Scientist: The target is a T9SS type A sorting domain-containing protein from Bacteroidota, possibly a single domain of it: MPDTEDALNAFLGNGLFLVNLPKYFFDEELQFNLVNVAGERIWQNESVGQPSMIFEMGQIPTGFYILTVSSGKLKRSTLVLSNQGY

The starting antibody Fv, numbered sequentially along each chain, is: VH: QVQLVQSGAEVAKPGTSVKLSCKASGYDSTNFIVQWVKQRPGQGLEWIGTIRTRSMRLGYAQKFQGKATLTADKSSKTVYMHLSSLASEDSAVYYCARPTNQVNILKLYWGQGTSVTVSS VL: DIVMTQSHLSMSTSLGDPVSITCKASQDVDDWLAWYQQKPGQSPRRLIYSYSGPFIGVPDRFTGSGAGTDFTFTISSVQAEDLAVYYCQQSDPKGKTFGGGTKLEIK

Here is the predicted structure of the unmutated complex.
Amino acid sequence: MPDTEDALNAFLGNGLFLVNLPKYFFDEELQFNLVNVAGERIWQNESVGQPSMIFEMGQIPTGFYILTVSSGKLKRSTLVLSNQGY
Amino acid sequence: QVQLVQSGAEVAKPGTSVKLSCKASGYDSTNFIVQWVKQRPGQGLEWIGTIRTRSMRLGYAQKFQGKATLTADKSSKTVYMHLSSLASEDSAVYYCARPTNQVNILKLYWGQGTSVTVSS
Amino acid sequence: DIVMTQSHLSMSTSLGDPVSITCKASQDVDDWLAWYQQKPGQSPRRLIYSYSGPFIGVPDRFTGSGAGTDFTFTISSVQAEDLAVYYCQQSDPKGKTFGGGTKLEIK
């Protein structure tokens, strides 16, 4: 069976940023970058990867964002939708 | 507060081996990451390798492939480094270091260092 | 392995003056670079990791800049407690390499 739980996905709502990591990021030193559609970095963090992570982020304008998680040259990106202002 | 306590000084003969330990205290987690660093007297720092206990993923510097072997005992929160075929260039202080598991912090905590002296 | 070169083995400065220590990587490391301080008889301390700001507990006078292959560590106003050896490190999680170190001295 395909392993669909081994993907980067994330959810932003109520001032919290929830990130689920693929296994190759577990216990790795990671950079997190969140950019808006214009390519501007709006948030950055550096942490040791856990299977599920929660960040406090505050108000983020409604819209689409791209999260990129990297461990050295290994990078993965996912689309994130802000739910703040439907 | 996280503390790393390393095993005591070692004196060893050339051609033998030693096993160093680094024990974490503080936060209750069995999944951790530890780096090892070598420093010869009066010289700079050398990264030896990193062990990640959840995946058992290991990384070694090319220079230390075959020289150093990293292992762990997750229940005791202890990592070990085995140094084989000891020679005079292995005489050094060896440090372990661990990033915090706390989100939003990549602070590195260090052990006090273990002195290894290889003498004939 | 990636070679990290710190071109100055030592640098002299005066208290209160700025100082900059440089580091060059043999290949592009993006911003996966850290700066370490080691005082005599002490374990190393990581001051800066892959961003310009220092960790909690590191004085604001310490900053890092650069990306790719060329990196700079700056102390904006040198204090007596800053006398140490400073190391750069390319900090790729898969394999790390320290520079040779730069000793900071007061003239």

All structures and binding effects here are computed predictions, not measurements.

The first trial is VH Asn104Ile, in CDR-H3. The asparagine hydrogen-bonds to target Asn45 and, through the backbone, to Ser47. What happens?

Colleague: Predicted binding is about the same, so the starting sequence remains the working design. Isoleucine gives up those bonds and rests against target Glu56. Contacts shift elsewhere too, and the changes may cancel.

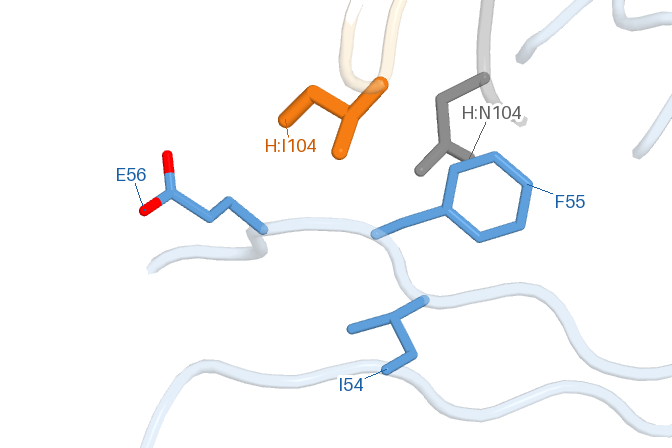
VH Asn104Ile near target Ile54, Phe55 and Glu56, with the old binder overlaid on the new pose (old side chain gray, new orange, target blue). Each close-up shows one of several predicted models, with close polar atoms joined by dashes; a bond that most other predictions lack is treated as absent in the text.

Scientist: What about VL Gly53Ala, in CDR-L2? The glycine has no consistent contact with the target.

Colleague: That is a predicted gain, and it joins the working design. Alanine only grazes target Gln44, while VL Arg46 gains a salt bridge to target Glu46, VL Tyr49 meets target Asn45, and some other contacts fade. Alanine is less flexible than glycine, so it may steady the loop.

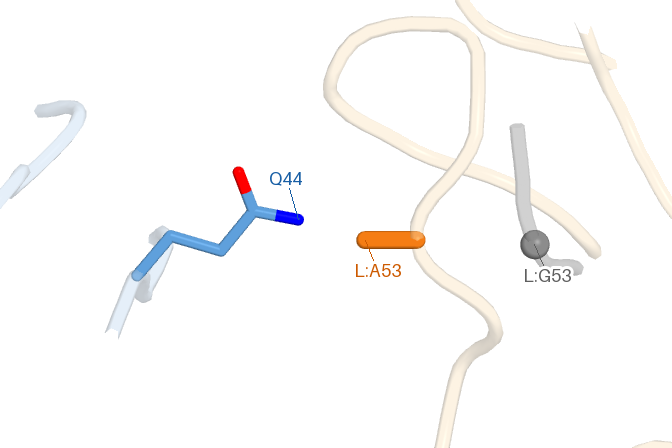
VL Gly53Ala beside target Gln44.

Scientist: Next is VH Asn101Ala, in CDR-H3, where the asparagine has a backbone hydrogen bond with target Gln50.

Colleague: No real change is predicted, and Asn101 stays. Alanine brushes target Val48 and Gln50 without that bond, which suggests the bond contributes little.

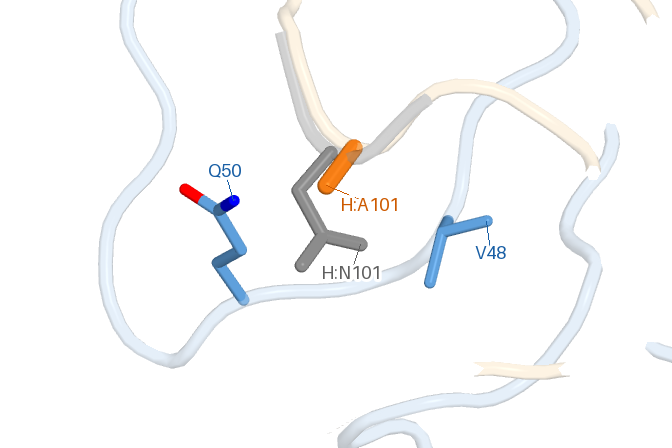
VH Asn101Ala with target Val48 and Gln50.

Scientist: In CDR-L1, VL Asp31 makes a backbone hydrogen bond with target Gln31. How does Asp31Asn fare?

Colleague: It is predicted to bind about as well, and is not kept. Asparagine preserves the bond, so the charge seems to matter little on a side chain this short.

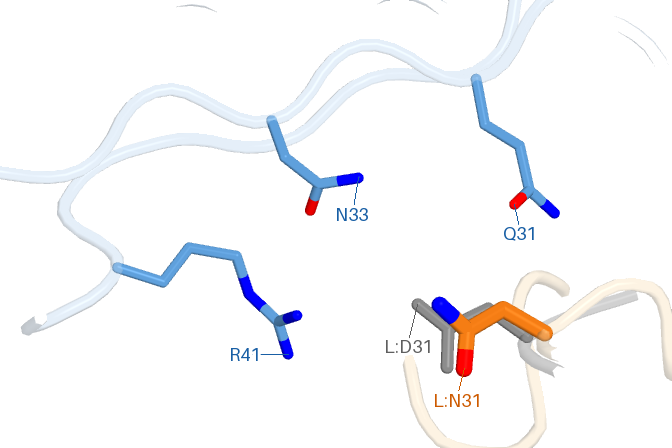
VL Asp31Asn with target Gln31, Asn33 and Arg41.

Scientist: And VL Ser50Asn, in CDR-L2? The serine lightly touches target Gln31, Gln44 and Glu46.

Colleague: The prediction is essentially level, so serine remains. Asparagine lies against target Gln31 and hydrogen-bonds to Gln44, perhaps merely trading bonds with water for a bond with the target.

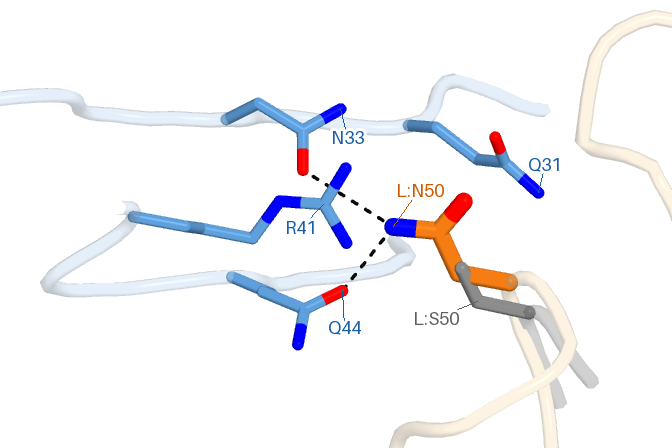
VL Ser50Asn among target Gln31, Asn33, Arg41 and Gln44.

Scientist: VL Ser91, in CDR-L3, just reaches target Glu29. What does Ser91Thr do?

Colleague: There is neither a predicted gain nor a loss, and the working design stands. Threonine has the same faint contact. Its extra methyl seems tolerated, though added packing by neighboring residues brings no evident benefit.

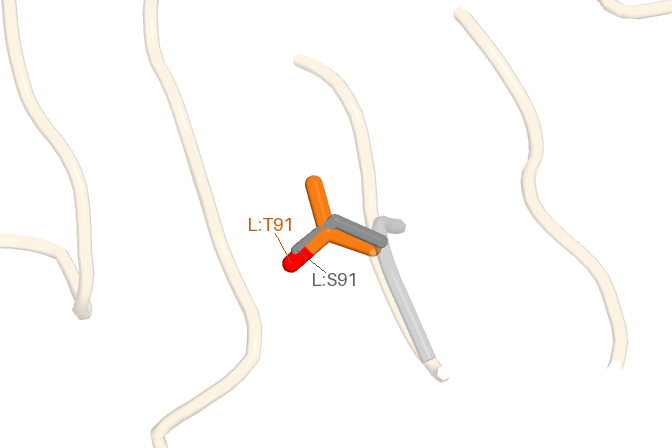
Close-up of VL Ser91Thr, with no target residue near enough to draw.

Scientist: In the same loop, VL Pro93 sits against target Glu29 and Ser71. What about Pro93Tyr?

Colleague: That variant is predicted to bind worse, so proline stays. Tyrosine finds no lasting contact. Proline's compact ring probably fits this spot while holding the loop in shape.

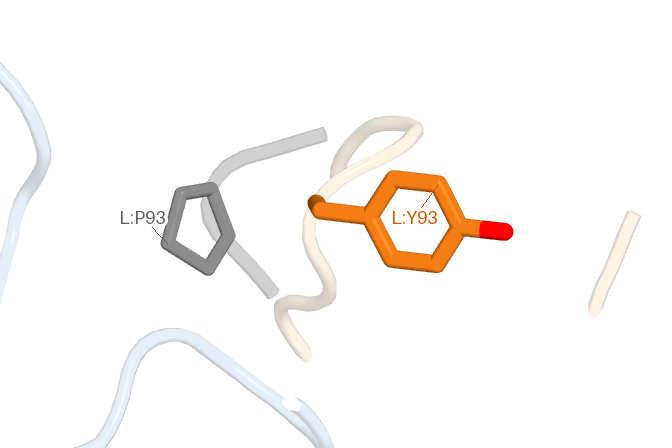
VL Pro93Tyr, with the old binder overlaid on the new pose and no target residue near enough to draw.

Scientist: Now VL Asp31Ile, replacing the aspartate that has the backbone bond with target Gln31.

Colleague: A predicted loss, and it is set aside. Isoleucine leans on target Arg41 and Gln44, but the backbone bond disappears, as does VL Tyr49's contact with target Asn45. A branched, nonpolar side chain likely suits this polar patch poorly.

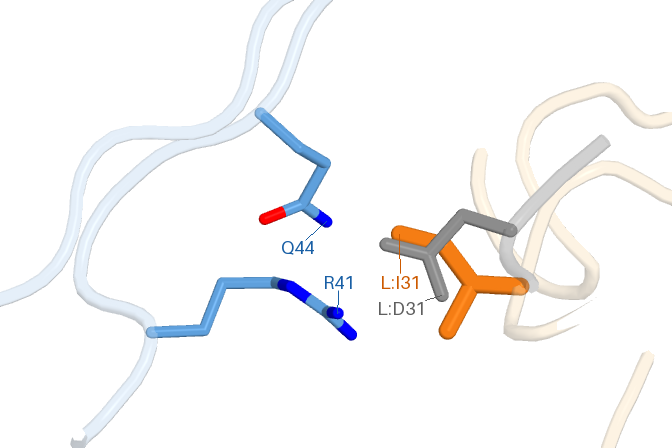
VL Asp31Ile with target Arg41 and Gln44, the old binder overlaid on the new pose.

Scientist: What of VL Ser50Pro, at the serine that skims target Gln31, Gln44 and Glu46?

Colleague: It is predicted to bind far worse and is dropped. No reliable bound arrangement emerges, so its contacts are unknown. Since asparagine is tolerated, proline's constrained backbone and missing amide hydrogen may be distorting the loop.

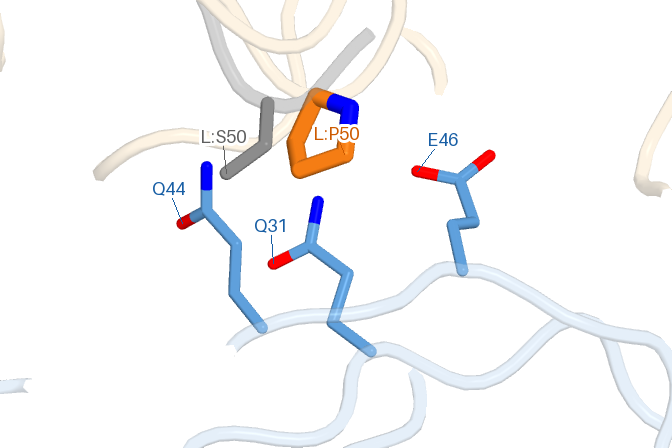
VL Ser50Pro, overlaid on the working design's pose, with target Gln31, Gln44 and Glu46.

Scientist: VL Ser52, also in CDR-L2, makes no persistent target contact. How about Ser52Asn?

Colleague: Predicted binding hardly moves, and Ser52 is retained. Asparagine hydrogen-bonds to target Gln44, but as at VL position 50, reaching that glutamine does not seem to be enough.

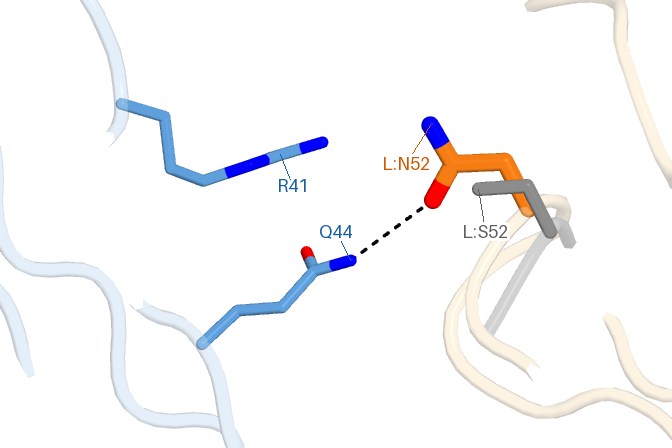
VL Ser52Asn near target Arg41 and Gln44.

Scientist: Then comes VL Trp32Gly, in CDR-L1. The tryptophan presses against target Leu30, Gln31, Ser71 and Gly72, and hydrogen-bonds to the Gly72 backbone.

Colleague: The predicted loss is large, so tryptophan stays. Glycine holds no stable contact, and VL Asp31 and Pro93 lose contacts too. New ones elsewhere apparently cannot make up for the broad ring.

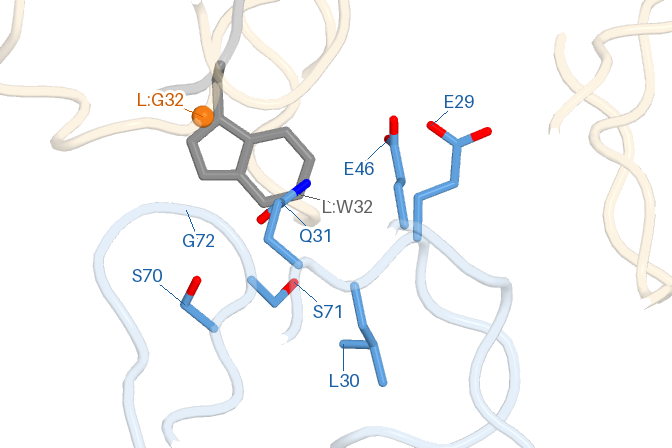
VL Trp32Gly with target Glu29, Leu30, Gln31, Glu46, Ser70, Ser71 and Gly72.

Scientist: What happens with VL Asp31Glu? The aspartate's contact is still its backbone bond with target Gln31.

Colleague: This one is predicted to bind better and becomes the working design. Glutamate keeps the bond and adds a salt bridge to target Arg41. Its extra methylene probably brings the charge within reach, which would explain why removing aspartate's charge with asparagine makes little difference. CDR-H3 contacts also rearrange and may contribute.

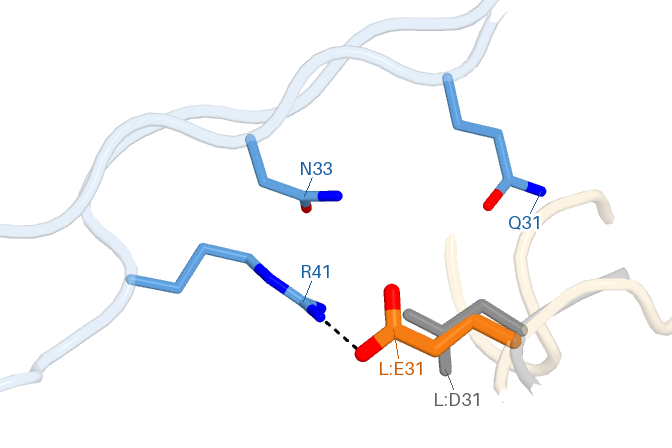
VL Asp31Glu with target Gln31, Asn33 and Arg41.

Scientist: And VL Pro93Asp, replacing the proline that rests on target Glu29 and Ser71?

Colleague: Much worse binding is predicted, and the replacement is discarded. Aspartate lies against target Gly72 and Lys73 instead. As with tyrosine, proline's fit and rigidity are gone, and repulsion from target Glu29 may add to the cost.

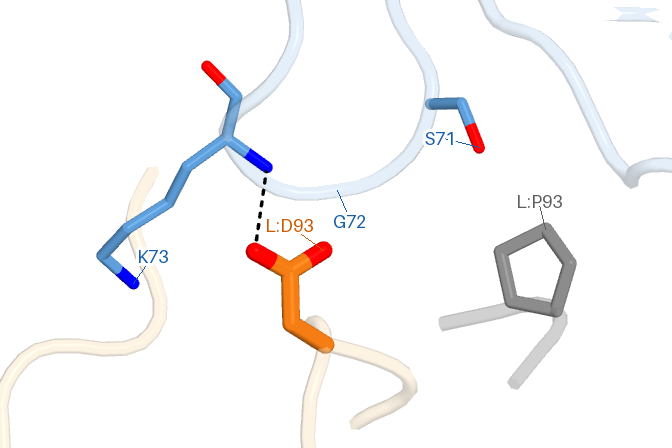
VL Pro93Asp with target Ser71, Gly72 and Lys73, the old binder overlaid on the new pose.

Scientist: How about VL Trp32Thr? The tryptophan still covers target Leu30, Gln31, Ser71 and Gly72, with its bond to the Gly72 backbone.

Colleague: That brings a large predicted loss, leaving the working design as it is. Threonine scarcely reaches target Gly72, and VL Asp30 loses its salt bridge to target Lys75. Like glycine, it seems too small to span this surface.

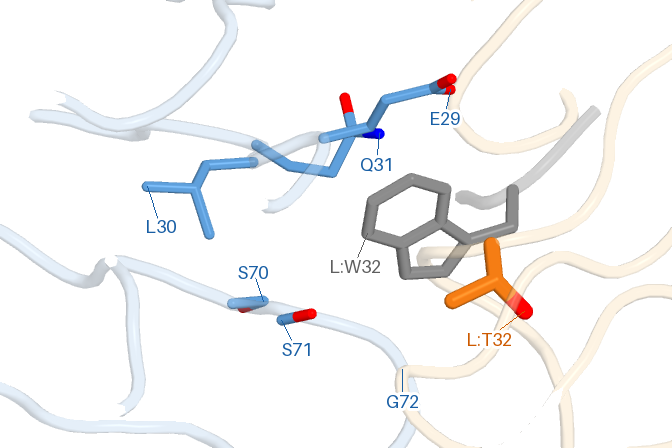
VL Trp32Thr with target Glu29, Leu30, Gln31, Ser70, Ser71 and Gly72.

Scientist: In CDR-H3, VH Pro99 now contacts target Glu29. What does Pro99Leu do?

Colleague: It gives a predicted gain and is carried forward. Leucine still contacts target Glu29, while VH Ile33 moves from target Asp27 onto Glu29 and Val48, and VH Arg52 packs against target Glu28. Some other contacts lapse. A larger side chain on a freer backbone may seat VH better, though the contacts do not settle the cause.

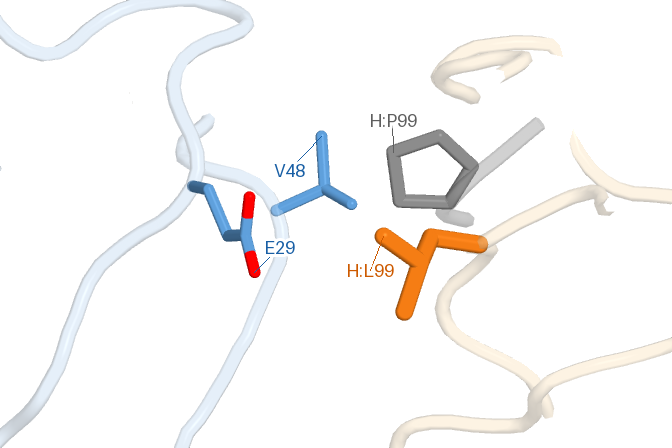
VH Pro99Leu with target Glu29 and Val48.

Scientist: Which design is best overall?

Colleague: The one combining VL Gly53Ala, VL Asp31Glu and VH Pro99Leu. It is predicted to bind far better than the start, with a confidently modelled interface.

Its sequence is: VH: QVQLVQSGAEVAKPGTSVKLSCKASGYDSTNFIVQWVKQRPGQGLEWIGTIRTRSMRLGYAQKFQGKATLTADKSSKTVYMHLSSLASEDSAVYYCARLTNQVNILKLYWGQGTSVTVSS VL: DIVMTQSHLSMSTSLGDPVSITCKASQDVDEWLAWYQQKPGQSPRRLIYSYSAPFIGVPDRFTGSGAGTDFTFTISSVQAEDLAVYYCQQSDPKGKTFGGGTKLEIK

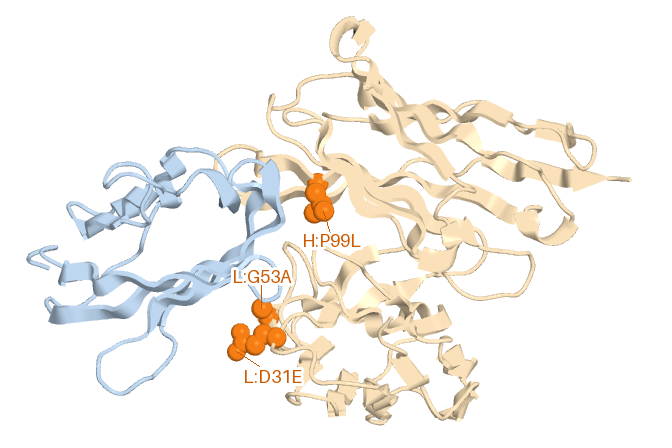
The final complex, with the target pale blue, the binder pale orange and side chains that differ from the start as orange spheres.

Scientist: So what does this target want from a binder?

Colleague: The predictions favor a large aromatic at VL 32, where tryptophan covers target Leu30, Gln31, Ser71 and Gly72, and proline at VL 93, against target Glu29 and Ser71. They also favor glutamate at VL 31, long enough to reach target Arg41, alanine over glycine at VL 53, and leucine over proline at VH 99.

Opposite charges pair across the modelled interface, although these further pairs are untested by replacement. VH Arg54 meets target Asp27, VH Arg52 and Arg57 meet target Glu28, VL Lys96 meets target Glu29, VL Arg46 meets target Glu46, and VL Asp30 meets target Lys75.

Extra hydrogen bonds to target Gln44 offer little predicted benefit. The predictions argue against small residues at VL 32, tyrosine or aspartate at VL 93, isoleucine at VL 31 and proline at VL 50.